A phenylalanine sits at the very end of a helix in our target, the ATP-cone domain of the transcriptional repressor NrdR from Xylella fastidiosa. Leading up to it is a stretch of valines and small side chains, flanked by arginines, and against this surface lies an 83-residue helical minibinder.

Here is the target: PVIIKKDGGREAFDGRKLRTSFDRALQKRPVAEECIEMALRAVIHRLRMAGEREVPSIVVGEYVMAELRKLDHVGYVRFASVYRSFQDVAD

And here is the starting binder: MYEKLVEVIRRLSKYLSEEEIEDAMFDYFDKNFDEFLKEVVEYFRENGELINIEEALEKLVEIAREKFYELLEKRLEEIEKNN

Structure prediction before any mutation:
Amino acid sequence: PVIIKKDGGREAFDGRKLRTSFDRALQKRPVAEECIEMALRAVIHRLRMAGEREVPSIVVGEYVMAELRKLDHVGYVRFASVYRSFQDVAD
Amino acid sequence: MYEKLVEVIRRLSKYLSEEEIEDAMFDYFDKNFDEFLKEVVEYFRENGELINIEEALEKLVEIAREKFYELLEKRLEEIEKNN
Repeated sequence: PVIIKKDGGREAFDGRKLRTSFDRALQKRPVAEECIEMALRAVIHRLRMAGEREVPSIVVGEYVMAELRKLDHVGYVRFASVYRSFQDVAD
Repeated sequence: MYEKLVEVIRRLSKYLSEEEIEDAMFDYFDKNFDEFLKEVVEYFRENGELINIEEALEKLVEIAREKFYELLEKRLEEIEKNN
């Protein structure tokens, strides 16, 4: 799918960027590689099941946060605090 | 409050990449997380509430964003002073 950024820009979905988001959020956290891979697949699967050709980046970010909440609460807070700092531009 | 954080980020983007700004915020979070936890615990203690994990996580996010504003504003002032 194509990711629609907050400013209206368009970007092809890149699983490597998604993985980097998890890695940055979970840096030094005791989360198994297998668990991270499962969470990544869950986000990808959810995007595919939605069936949309274009997906707002905010939706992808929310899927990532939902998975992080299951994996590690500290990682969740870390990602959410940074991510939402960029999202509030939309008002 | 959060409008001010957005504005500081926008101004910093003239000097720093988005990745550089994100890295600074992550580094600050890592170095100061224990202090954020202390503030959350004190908040719930003063209000006499049992700590609810959901409320605690959201309060942590709120506190972190307030501290990010302070960090980034000082960074912007330093950059503009030297330029």

Every structure, and every rise or fall in binding, is computed rather than measured. Each candidate is made from and compared with the template, our best design so far.

We begin on the binder's third helix, with E to M at position 54, L to W at 57, V to N at 61 and F to E at 68. Computed binding goes down sharply. In the template, binder E54 pairs with target R69, while the other three cover the target helix from H73 to V82. The candidate cannot be placed reliably, so we can only suspect that extra bulk and polarity suit this surface poorly.

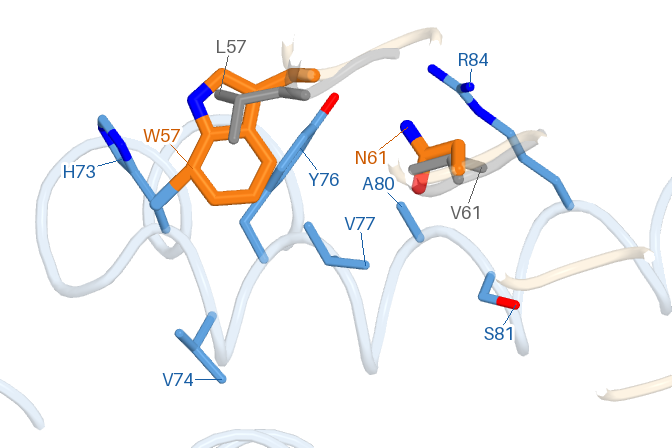
L to W at 57 and V to N at 61, old side chains gray and new ones orange, with target residues including Y76, V77 and A80 in blue. The close-ups each come from a single predicted structure, whose polar contacts are dashed; the text follows the consensus of the predictions, so the two can differ.

With D to W at position 23 and E to V at 58, computed binding goes down. The old acids form salt bridges with target R24 and R84, and binder E58 also hydrogen-bonds to target Y76. Neither replacement makes a lasting contact, suggesting that these charge pairs are useful.

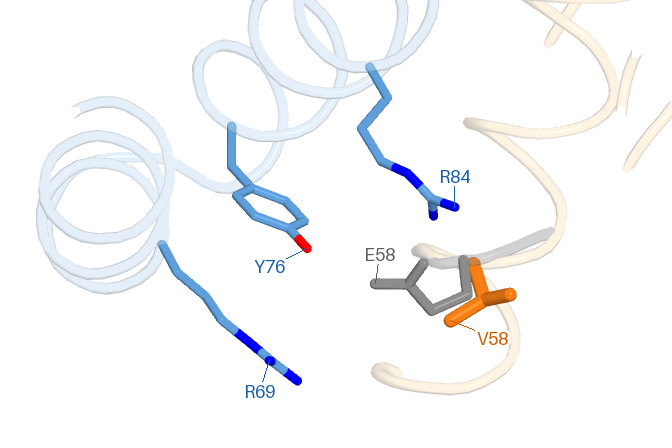
E to V at 58, with target R69, Y76 and R84.

Now take E to R at position 18 and F to Y at 68. Computed binding goes up, and both changes enter the template. Position 18, on the second helix, rests against target F86 either way. Binder Y68 keeps the ring's contacts with target S81 and V82 and adds a hydrogen bond to S81. That bond may help, though we cannot separate the two changes.

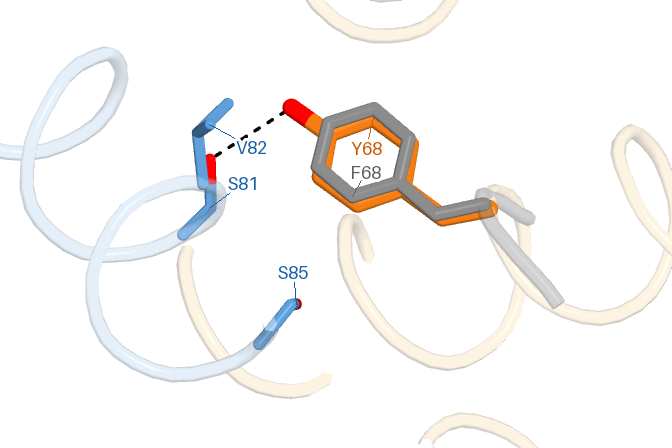
F to Y at 68, beside target S81, V82 and S85.

Changing M to Q at position 25, E to Q at 54 and V to S at 61 leaves computed binding about level, so the template stays. Position 25 loses target F86, and the small serine loses target V77 and A80. New hydrogen bonds, including that from binder Q54 to target Y76, may compensate.

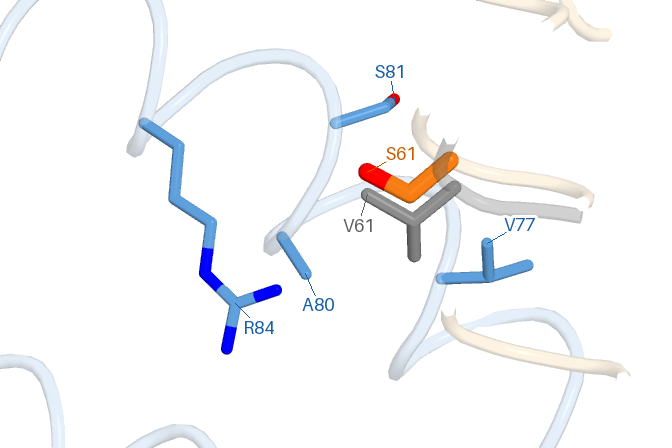
V to S at 61, facing target V77, A80 and S81.

For I to E at position 51, Y to L at 68 and E to K at 70, computed binding hardly moves, and we keep the template. Positions 51, in a loop, and 70, on the third helix, have no regular target partner. Leucine still touches target S81 but gives up V82 and the hydrogen bond, so that bond seems dispensable here.

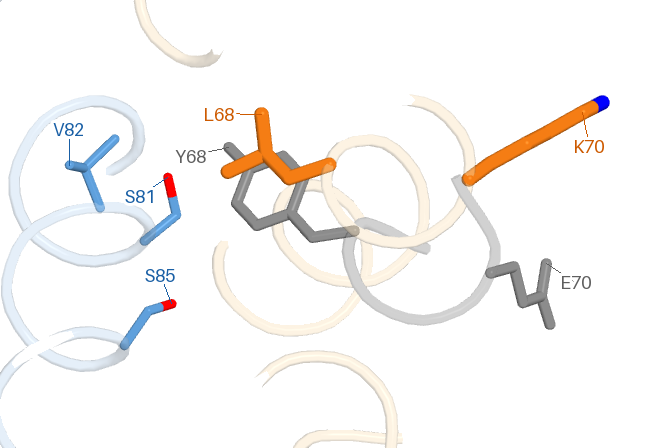
Y to L at 68 and E to K at 70, with target S81, V82 and S85.

The next candidate has F to Y at position 26, F to M at 29 and E to Y at 54. Down goes computed binding. Position 26 keeps its partners, and binder Y54 leans on target R69. Methionine, however, retains target R78 while losing V74 and V77, so poorer coverage of those valines is a plausible cause.

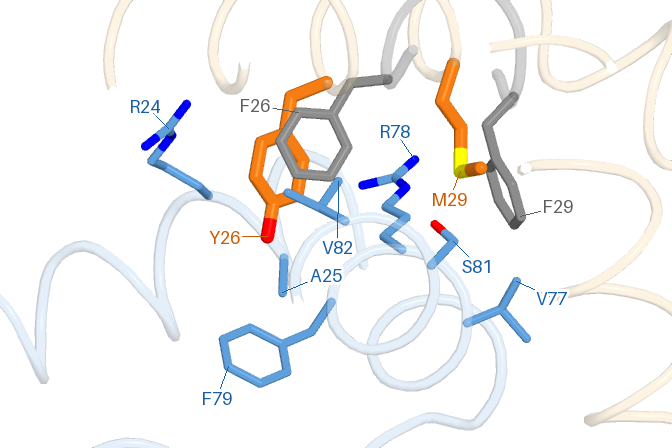
F to Y at 26 and F to M at 29, near target R24, V77, R78 and V82.

Combine F to Y at position 26 with E to K at 46, E to D at 54 and Y to K at 68, and computed binding goes down. Binder Y26 adds target A25, binder D54 pairs with target R69, and position 46 stays out of contact. Lysine at 68 hydrogen-bonds to target S81 but loses V82. Putting a charge beside that nonpolar patch may be the cost.

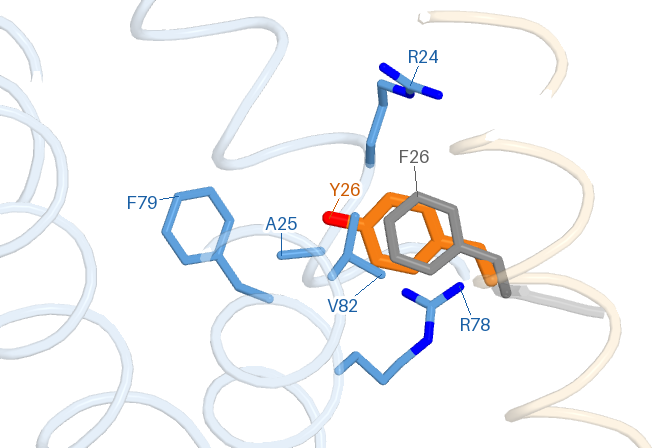
F to Y at 26, among target R24, A25, R78 and V82.

Consider L to M at position 5, F to Y at 26, V to I at 61 and R to M at 65. Computed binding goes up, and we carry all four forward. On the first helix, binder M5 settles against target S85, which leucine only grazes. Position 26 keeps its partners. Isoleucine, a carbon larger than valine, adds target Y76 and R84. Binder M65 stays against target S81 and R84 while giving up polar bonds to S85 and D88. Fuller packing may outweigh those bonds, but no change is isolated.

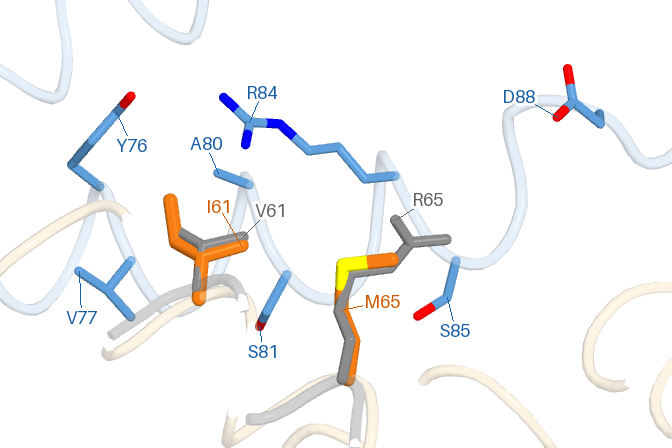
V to I at 61 and R to M at 65, with target Y76, S81, R84 and D88.

What about M to L at position 5, M to R at 65 and Y to F at 68? Computed binding goes down. Arginine recovers its bonds to target S85 and D88, but leucine scarcely reaches S85, and phenylalanine cannot hydrogen-bond to target S81. The restored salt bridge apparently fails to cover the losses.

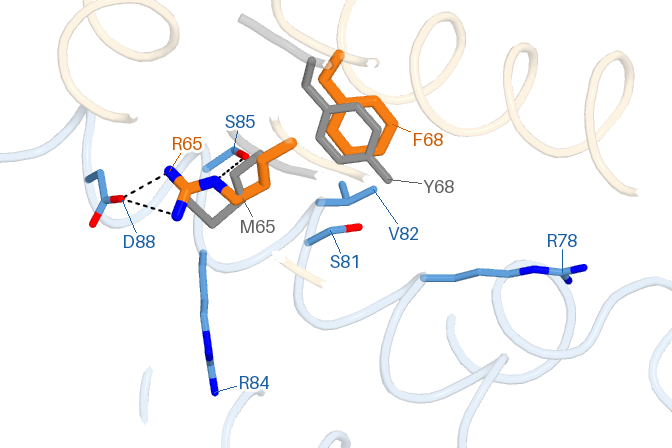
M to R at 65 and Y to F at 68, beside target S81, V82, S85 and D88.

R to I at position 18 and D to Y at 23 together send computed binding down. Isoleucine still touches target F86, whereas tyrosine forfeits the salt bridge to target R24 and finds no replacement. This again suggests that an acid suits position 23.

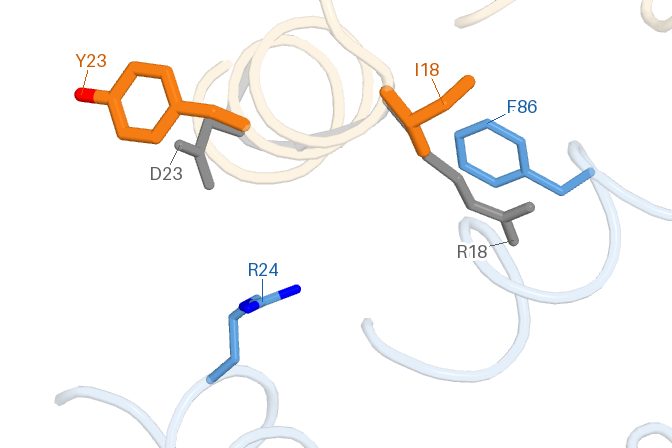
R to I at 18 and D to Y at 23, with target R24 and F86.

Next come M to L at position 5, Y to F at 26, D to E at 30 and I to V at 61. Computed binding goes down. Positions 5 and 26 keep their partners, and the longer acid reaches target K28 as well as R78. Valine withdraws from target Y76 and R84, perhaps the costliest part of the set.

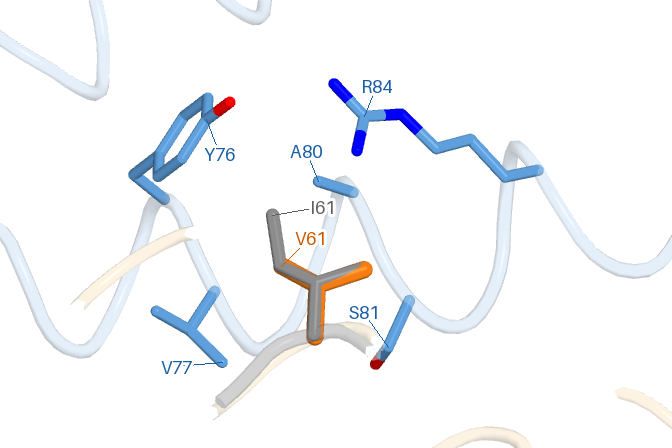
I to V at 61, facing target Y76, V77, A80 and R84.

With R to Y at position 10, E to W at 58 and M to S at 65, computed binding goes a long way down. Binder R10 has no consistent partner in the template, but the other changes remove an acid paired with target R84 and a long side chain lying across S81 and R84. That may explain the fall, although the new arrangement is too uncertain to read.

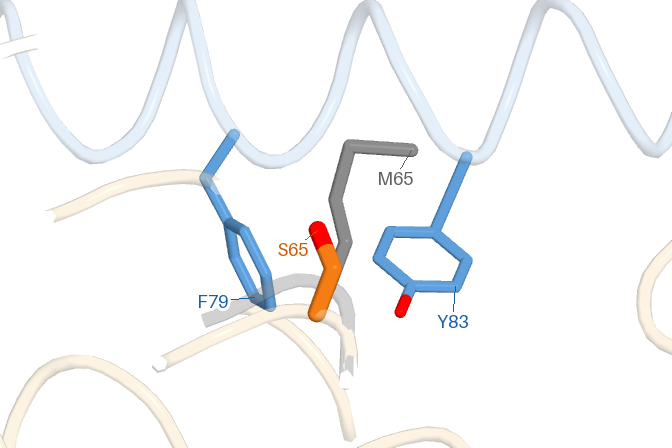
M to S at 65, with the old binder laid onto the new pose and target F79 and Y83 drawn.

Try R to L at position 18 and F to W at 29, and computed binding goes down. Leucine keeps target F86, and tryptophan keeps target V77 and R78. Nearby, though, binder F33 and L57 lose target V74 and V77 respectively, as if the larger ring crowds its neighbours.

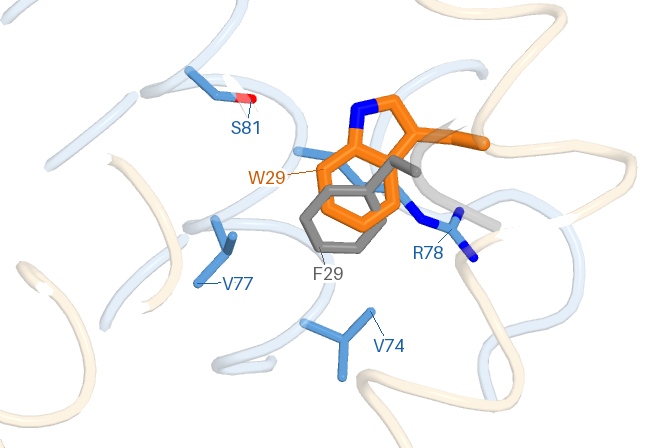
F to W at 29, near target V74, V77 and R78.

Another candidate carries M to I at position 5, R to E at 18 and Y to W at 26. Its computed binding goes down. The first two keep target S85 and F86, and tryptophan even adds target A25 and F79. These contacts do not explain the decline.

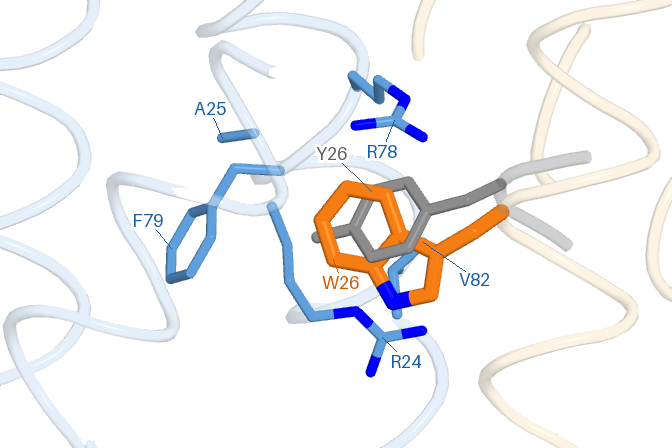
Y to W at 26, among target R24, A25, R78 and F79.

Now V to A at position 6, F to E at 33 and L to F at 60. Computed binding goes up slightly, making this the template. Alanine keeps the target loop residues D88 and V89. Glutamate only brushes target V74, which the old ring rests on, while binder F60 brings a broader nonpolar face to target V77. Elsewhere, binder Y26 gains target F79, and binder D30 switches from target R78 to K28. The small gain has no clear single source.

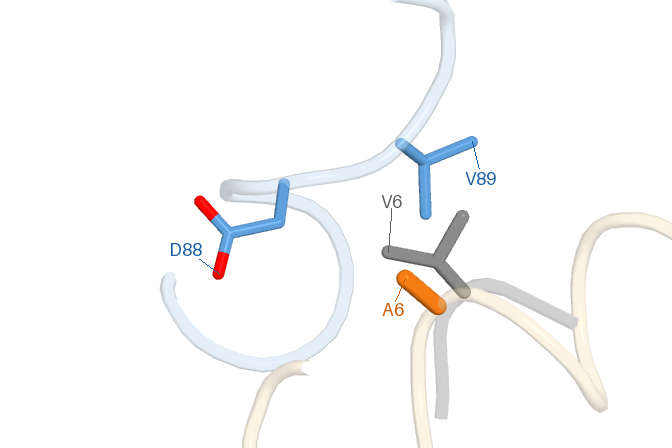
V to A at 6, beside target D88 and V89.

Changing Y to F at position 26, Y to M at 68 and I to V at 79 takes computed binding down. Position 26 keeps its partners, and 79 remains off the interface. Methionine touches target S81 and V82 without the hydrogen bond. That loss may contribute, although the earlier candidate with leucine there holds level without it.

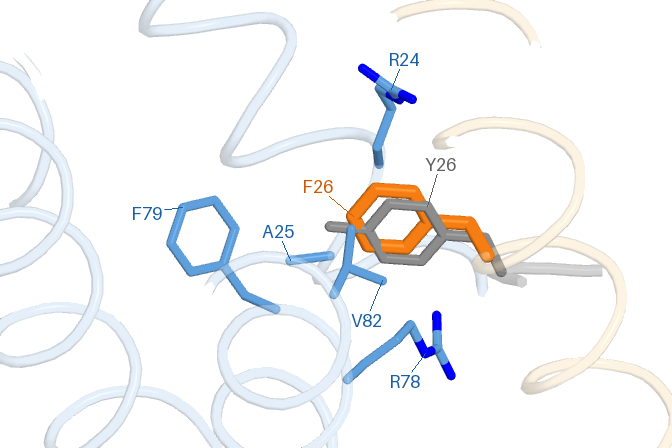
Y to F at 26, with target R24, R78, F79 and V82.

Our best design is therefore the template carrying M5, A6, R18, Y26, E33, F60, I61, M65 and Y68. Its computed binding is far above that of the start, and its interface is predicted with moderate confidence.

Here is its sequence: MYEKMAEVIRRLSKYLSREEIEDAMYDYFDKNEDEFLKEVVEYFRENGELINIEEALEKFIEIAMEKYYELLEKRLEEIEKNN

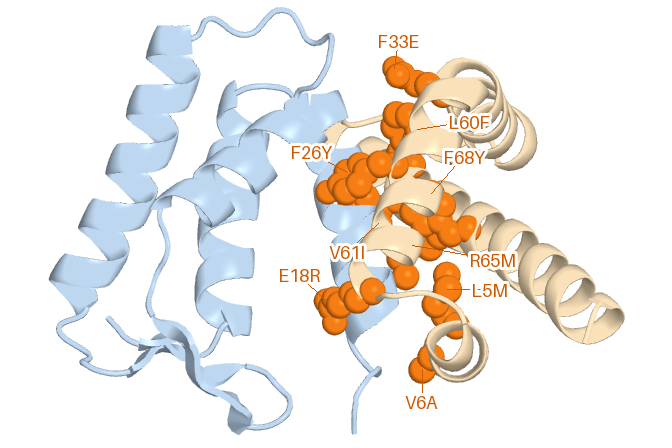
The whole complex, target pale blue and binder pale orange, with side chains that differ from the start as orange spheres.

So what does this target want? Because changes come in groups, each preference is an inference. The predictions favor nonpolar cover from the binder's third helix: F60 on target V77, I61 spanning target Y76 to R84, M65 across target S81 and R84, and Y68 offering both a ring and a hydroxyl to target S81. Alongside, they favor binder Y26 and F29 around target R78, binder M5 on target S85, and binder R18 by target F86.

At the edges, they favor acids, with binder E22 and D23 facing target R24 and binder E58 facing target R84. They argue against hydrophobic replacements at positions 23 and 58, charges at 68, and bulk for its own sake: every candidate with tryptophan at 26, 29 or 57 goes down in computed binding.